The target was a cell wall protein from Pleosporineae.

Target sequence, possibly a single domain: MLFRLLTLLFAASGAYALPKALRREAQANSSCDALKYSHLIGSIQETMFIQKQELQGLQTLLSLSTNTGSLTAPTNGTQSDFQLNQISIVSAELKAIAIRERSQILADELSSPSAKGLAMVAQSQAAVMIDMQSLKEGREGDTKMLESLVRRVKDAMIQEEKNLNVADGECGK

Starting antibody Fv, numbered sequentially along each chain: VH: QVQLVQSGAEVKKPGSSVKVSCKAFGGSFSSSLISWVRQAPGQGLEWMGRIFPRYDLTNYAQKFQGRVTLIADKSTNTAYMELSSLRSEDTAVYYCAGGWSFETGGAFDIWGQGTMVTVSS VL: DIQMTQSPSSLSASVGDRVTITCRASQGISDFLAWYQQKPEKAPKSLIYAASSLYSGVPSRFSGSGSGTDFTLTISSLQPEDFATYYCQQYVLTPLTFGGGTKVEIK

Backbone model:
Amino acid sequence: MLFRLLTLLFAASGAYALPKALRREAQANSSCDALKYSHLIGSIQETMFIQKQELQGLQTLLSLSTNTGSLTAPTNGTQSDFQLNQISIVSAELKAIAIRERSQILADELSSPSAKGLAMVAQSQAAVMIDMQSLKEGREGDTKMLESLVRRVKDAMIQEEKNLNVADGECGK
Amino acid sequence: QVQLVQSGAEVKKPGSSVKVSCKAFGGSFSSSLISWVRQAPGQGLEWMGRIFPRYDLTNYAQKFQGRVTLIADKSTNTAYMELSSLRSEDTAVYYCAGGWSFETGGAFDIWGQGTMVTVSS
Amino acid sequence: DIQMTQSPSSLSASVGDRVTITCRASQGISDFLAWYQQKPEKAPKSLIYAASSLYSGVPSRFSGSGSGTDFTLTISSLQPEDFATYYCQQYVLTPLTFGGGTKVEIK
């Protein structure tokens, strides 16, 4: 379900990038697979967009975790702002993992040097998801965990930018 | 075809420990999430904890914190669950269950066959 | 911890009946809900993840719906092999938690 929904959303999201990439590749002659590289580039860009959303959500959680003096747990069983944001970043990370798996398949089919960098992102994504799921509102030490998660998502975004640059360079020479 | 195959039934005395194995065939063991779930006779399912073998990253249910240890041996593709200080209420079937796709976020794709652990004097 | 409440705890139905089982989470879990089927003395079998996505090989008579706190499993035309206990499970936050189960008996 999530993978198929993501494919539908990705097709809509990629409309602007895909026509541009296809036009450039057709002009560059057929020495590389322009369509697959366009899809690879688009998928890396989509991951970076989601990672930006994750970062925003993590920074919100960090703010909530450090601003404890004015908050008490909801008394009527309603979901707190912390839990809403926590579930949002877990959902975003799961989306990013699915897209990165697709990127990996494309990169492997293309023998793209971006495959190595995508594998580096894969290693951090699973651990990040597990740590996001285990956060608890008001638990001591979770501020440090949130600071760590912010750094790890930023590092993954930096690696994805490198992956994008590597993939974009394959047909641009 | 991923399969999870567990060790055989055990009978233990109160106060002892048990170590149940769960060997994975097929798939990528190091990149999977392996959970342990128990079921007392006539009762429902109870999650005990989870391990991510790549980093030996574990999460335990609070009820079992301090008594349960989850271990992954990547060289043999085998996960272990060790439960210490056994009591009669620990009598249950113990399952390992795994998710081989992170798209499910830890939902279980595959279940082991279960291991009966009986704790009696 | 997120509590999962299933209803009913048991039901009896005839072959061909439409059966609906409900699962309620104590707080919002988005669509991070799975359904499992367990026959007597067998390991559970995975039916549904993400509230509505069927695992490969699961018959199309099984369907899941819901989001947030309220979820349903529907068997559109009950078959004799569907006699089992059904469990829901949230998997968005640890500890992962199960509902109490719903036993479906063939009348």

All structures and binding outcomes here were computational predictions, not experimental measurements.

## Variant 1: VL S52->M

VL S52, in CDR-L2, had no stable contact with the target. Methionine there was predicted to be tolerated, and the starting design was retained. The longer side chain also found no partner, suggesting that the position lay outside the interface.

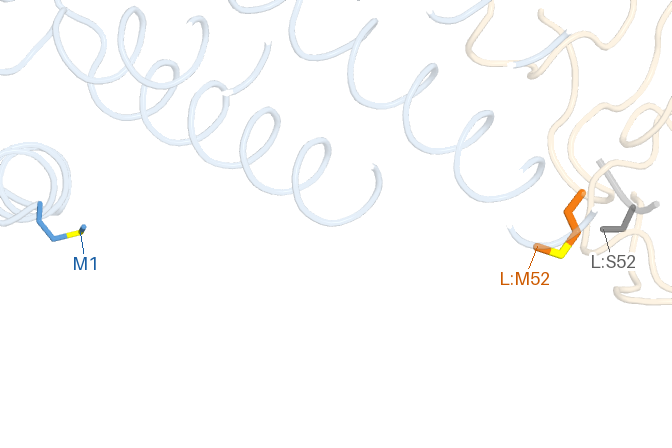
VL S52->M, with the old side chain in gray, the new in orange and target M1 in blue. These views use one predicted model apiece and draw its polar contacts as dashes; some don't hold up in repeat predictions, and the text doesn't count them.

## Variant 2: VH R50->I + Y55->P

In CDR-H2, VH R50 hydrogen-bonded to target Q133, while VH Y55 bonded to the backbone of target Q123 and lay against A127. The pair of substitutions was predicted to be severely damaging, and no reliable binding mode emerged. Neither new side chain could donate a hydrogen bond, and proline may have distorted the loop, but their effects could not be separated.

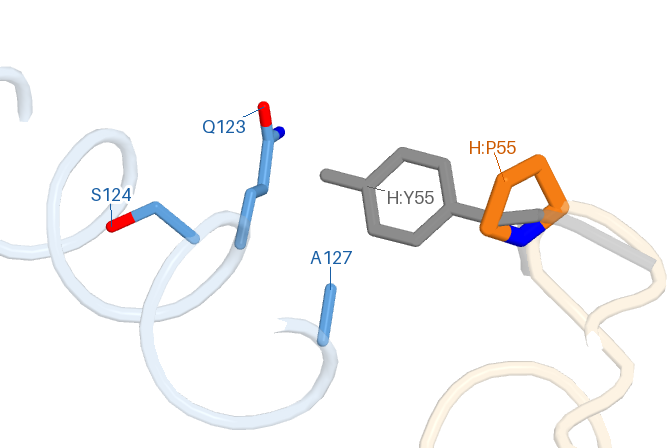
VH Y55->P superposed on the earlier pose, with target Q123, S124 and A127.

## Variant 3: VH L57->F + VL V92->T

VH L57 (CDR-H2) rested on target A127, and VL V92 (CDR-L3) on target I87. Together, the substitutions were predicted to be damaging. VH F57 spread across target A126, A127 and I130, while VH F102 lost A126. VL T92 kept its contact and added a backbone hydrogen bond to target Q133. The ring may have crowded its neighbors, or threonine may have been too polar beside isoleucine.

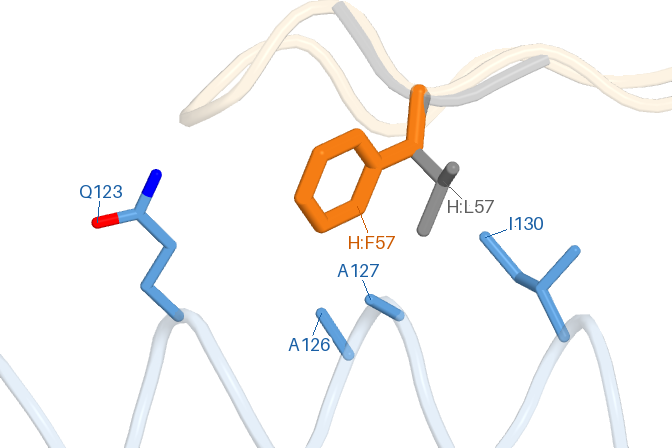
VH L57->F, the old binder superposed on the new pose, with target Q123, A126, A127 and I130.

## Variant 4: VH E103->L + VL T94->I

VH E103 (CDR-H3) lay near the like-charged target E101, and VL T94 (CDR-L3) made backbone hydrogen bonds to target Q133 and K136. This combination was predicted to be tolerated but was not adopted. VH L103 packed against target A98 and E101, and VL I94 against target Q133 and S134, without the former hydrogen bonds. Relief of repulsion may have balanced their loss.

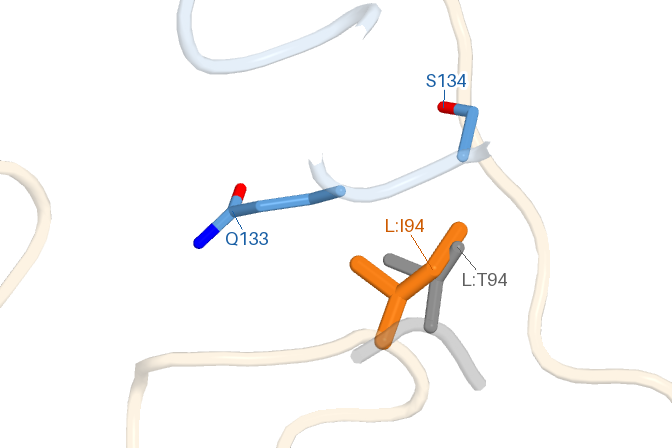
VL T94->I with target Q133 and S134.

## Variant 5: VL S52->A

VL S52, which had no lasting target contact, became alanine. The change was predicted to be neutral and was set aside. Like methionine, alanine engaged nothing, so side-chain size seemed unimportant here.

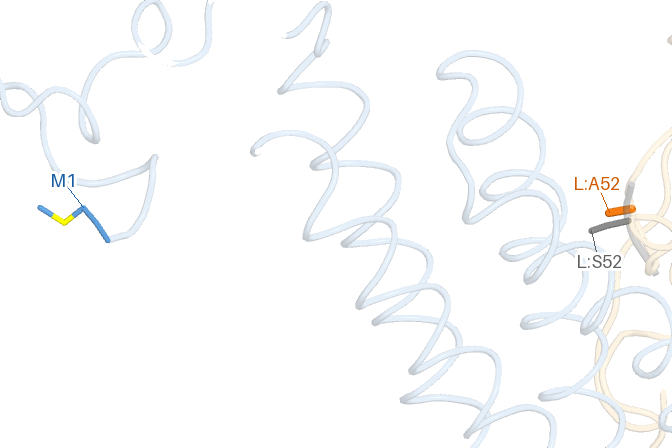
VL S52->A with target M1.

## Variant 6: VL L93->M

VL L93 sat against target Q86 and Q133. Methionine was predicted to be tolerated, leaving the starting design in place. It kept both contacts and reached target I87, but VL Q27 and G28 lost their hydrogen bonds to target Q83 and Q79. The flexible side chain apparently redistributed contacts without a net gain.

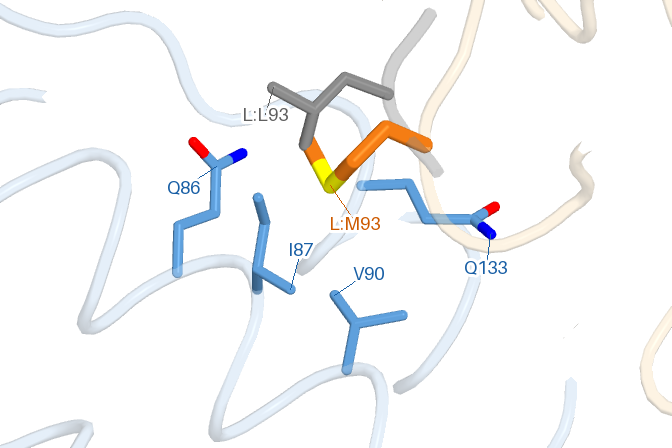
VL L93->M with target Q86, I87, V90 and Q133.

## Variant 7: VH T104->R

VH T104, in CDR-H3, had no steady partner on the target. Arginine was predicted to be advantageous, and this variant became the best design so far. VH R104 only grazed target L94, while VH R50 gained a hydrogen bond to the backbone of target I130. The benefit may have been indirect, through loop shape or charge.

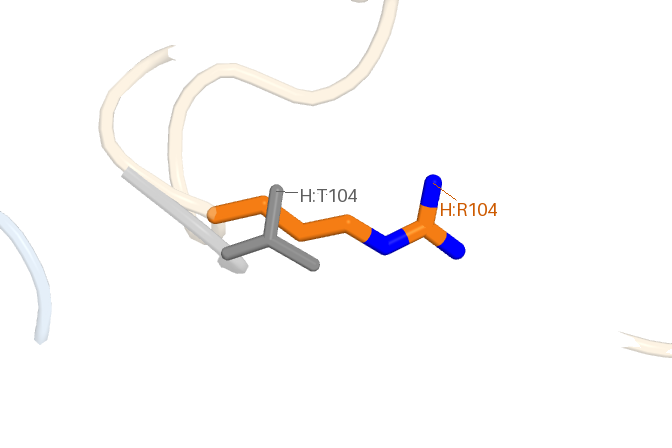
VH T104->R, with no target residue near enough to be drawn.

## Variant 8: VL G28->E

The backbone of VL G28, in CDR-L1, hydrogen-bonded to target Q79. Against the best design so far, glutamate was predicted to be tolerated, and it was not kept. It preserved the bond and added packing on Q79, although VH R50 lost its bond to target I130. A backbone interaction plausibly left some freedom in the choice of side chain.

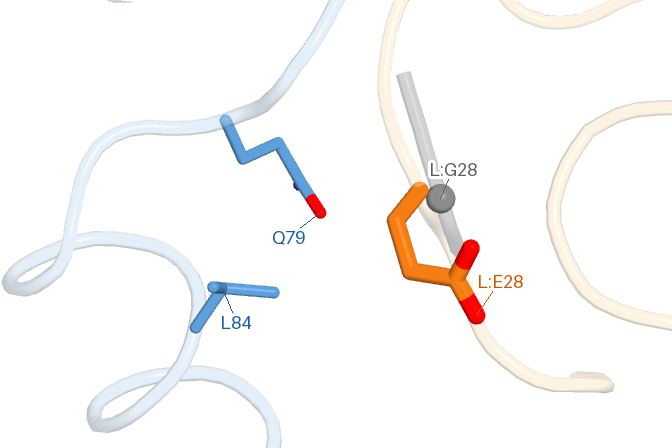
VL G28->E with target Q79 and L84.

## Variant 9: VL S30->G

VL S30, also in CDR-L1, brushed target I87. Removing its side chain was predicted to be advantageous, and glycine joined VH R104 in the best design so far. The contact stayed marginal and the bond from VH R50 to target I130 disappeared, so contacts did not explain the gain. Glycine may have eased the loop's conformation.

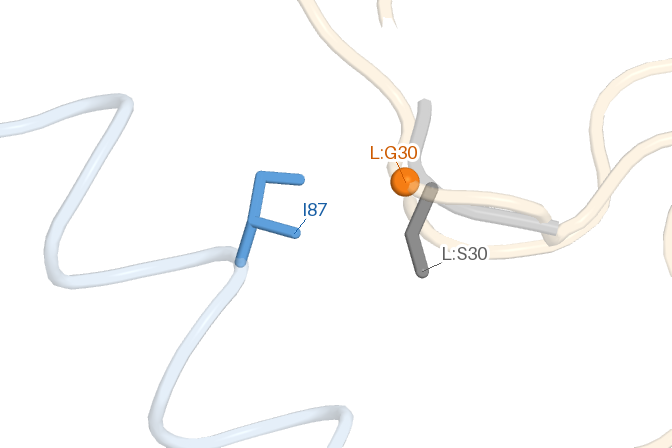
VL S30->G with target I87.

## Variant 10: VH L57->D

By now VH L57 covered target A126, A127 and I130. Aspartate was predicted to be damaging. It gave up this packing and placed a carboxylate near target D131, probably adding repulsion to the loss of a hydrophobic contact.

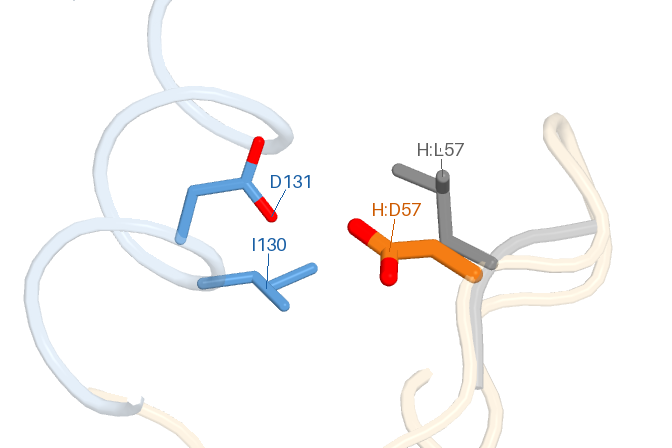
VH L57->D, the old binder superposed on the new pose, with target I130 and D131.

## Variant 11: VH L57->I + F102->Y

VH L57 lay over target A126, A127 and I130, and VH F102, in CDR-H3, over target I97 and M129. The double substitution was predicted to be damaging. VH I57 retained only target A127, and VH Y102 only target I97. Isoleucine's earlier branching may have fitted the helix less well, though neither change was tested alone.

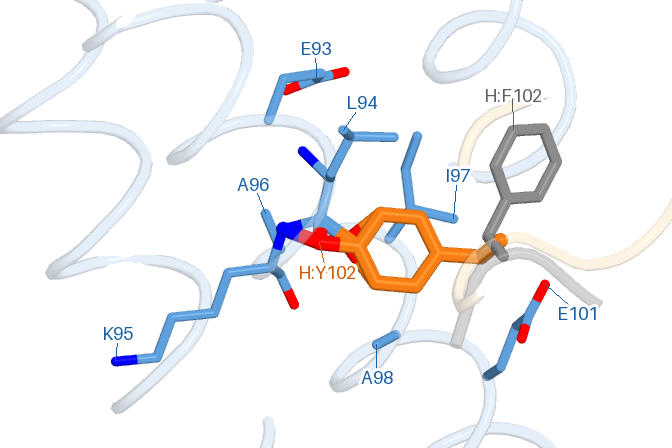
VH F102->Y with target residues including L94, I97, A98 and E101.

## Variant 12: VH L57->W

Tryptophan replaced VH L57 on the same patch of target A126, A127 and I130. It was predicted to be strongly damaging. Despite its size, the indole touched only A127. With the earlier substitutions here, this suggested a site that needed leucine's shape as well as its hydrophobicity.

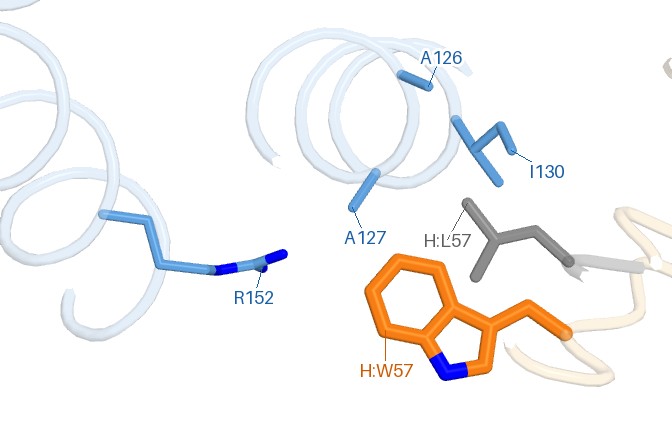
VH L57->W with target A126, A127, I130 and R152.

## Variant 13: VL P95->E

VL P95, in CDR-L3, made only glancing contact with target K136. Glutamate was predicted to be highly damaging, leaving no dependable pose. Although an acid might have paired with the lysine, proline was probably needed to shape the loop that presented VL T94's backbone to the target.

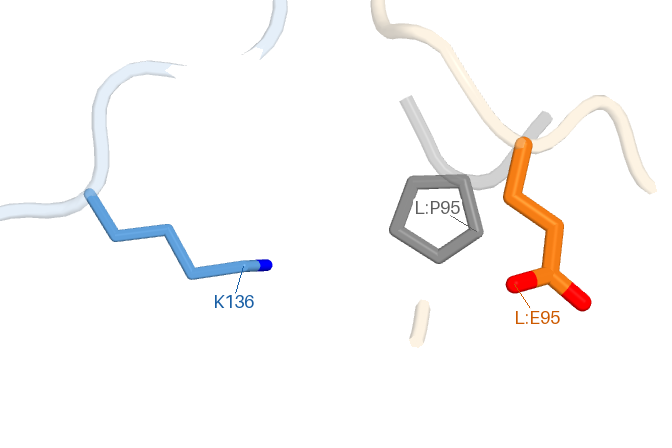
VL P95->E with target K136.

## Variant 14: VH F52->I + F102->Y

VH F52, in CDR-H2, contacted target A126, M129 and I130, while VH F102 contacted target I97 and M129. This pairing was predicted to be advantageous and became the best design so far. VH I52 touched only target I130, whereas VH Y102 kept both contacts and added target E101. The smaller isoleucine may have made room for tyrosine. Since tyrosine had also appeared in the damaging variant 11, its value may have depended on its neighbors.

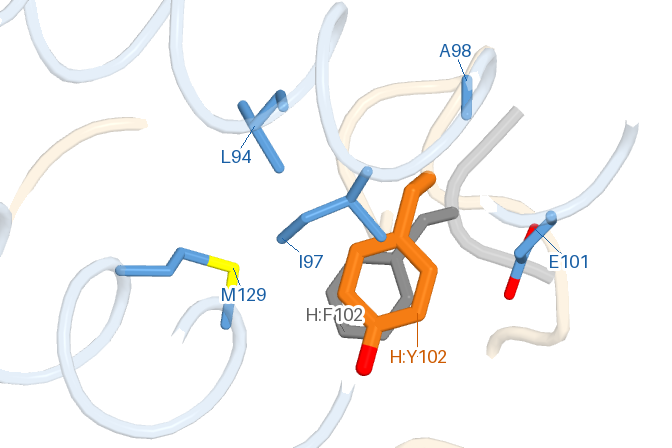
VH F102->Y with target L94, I97, A98, E101 and M129.

## Variant 15: VH L33->V + VL F32->M

VH L33 (CDR-H1) lightly touched target M129, and VL F32 (CDR-L1) packed against target S91 and L94. Changing both was predicted to be damaging. VH V33 had no stable contact, and VL M32 merely skimmed target I87, V90 and L94. Loss of the ring's broad surface was a plausible cause, but the shorter valine could have contributed.

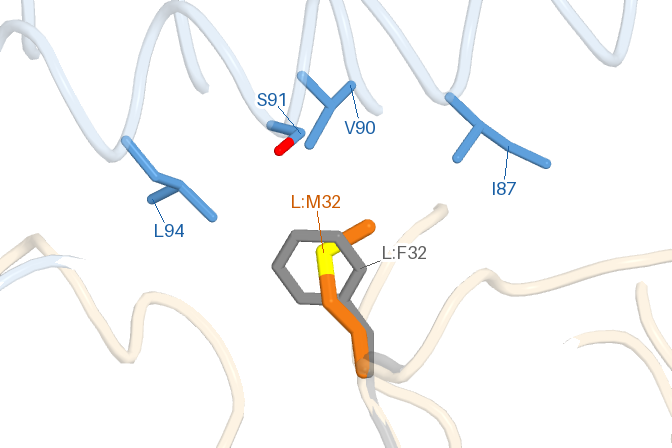
VL F32->M with target I87, V90, S91 and L94.

## What the target favored

The best design overall was variant 14, carrying VH F52->I + F102->Y + T104->R + VL S30->G. Its interface was modelled with confidence, and it was predicted to bind far better than the starting design.

Final sequence: VH: QVQLVQSGAEVKKPGSSVKVSCKAFGGSFSSSLISWVRQAPGQGLEWMGRIIPRYDLTNYAQKFQGRVTLIADKSTNTAYMELSSLRSEDTAVYYCAGGWSYERGGAFDIWGQGTMVTVSS VL: DIQMTQSPSSLSASVGDRVTITCRASQGIGDFLAWYQQKPEKAPKSLIYAASSLYSGVPSRFSGSGSGTDFTLTISSLQPEDFATYYCQQYVLTPLTFGGGTKVEIK

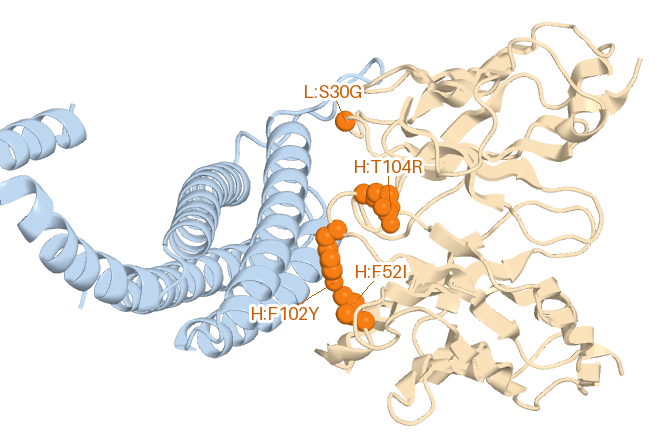
The final complex, with the target in pale blue, the binder in pale orange and the substituted side chains as orange spheres.

The predictions favored closely fitted nonpolar side chains on the target's helices. VH I52 and L57 met target I130, with leucine also covering A126 and A127. Aromatic rings suited three patches: VH Y55 on target A122, Q123 and A126, VH Y102 on target I97, E101 and M129, and VL F32 on target S91 and L94. Aliphatic VL V92 and L93 covered target I87, and methionine could replace the leucine.

Polar contacts centered on target Q133, which bonded to VH R50 and the backbones of VL V92 and T94. VL Q27 and G28 bonded to target Q83 and Q79, and the acidic VH E103 and VL D1 formed salt bridges with target R102 and K136. Arginine at VH 104 and glycine at VL 30 were favored despite little direct contact.

The predictions argued against acidic or bulky residues at VH 57, glutamate in place of VL P95, and the paired replacement of VH R50 and Y55 or of VH L33 and VL F32. Additional contacts alone did not reliably improve predicted binding.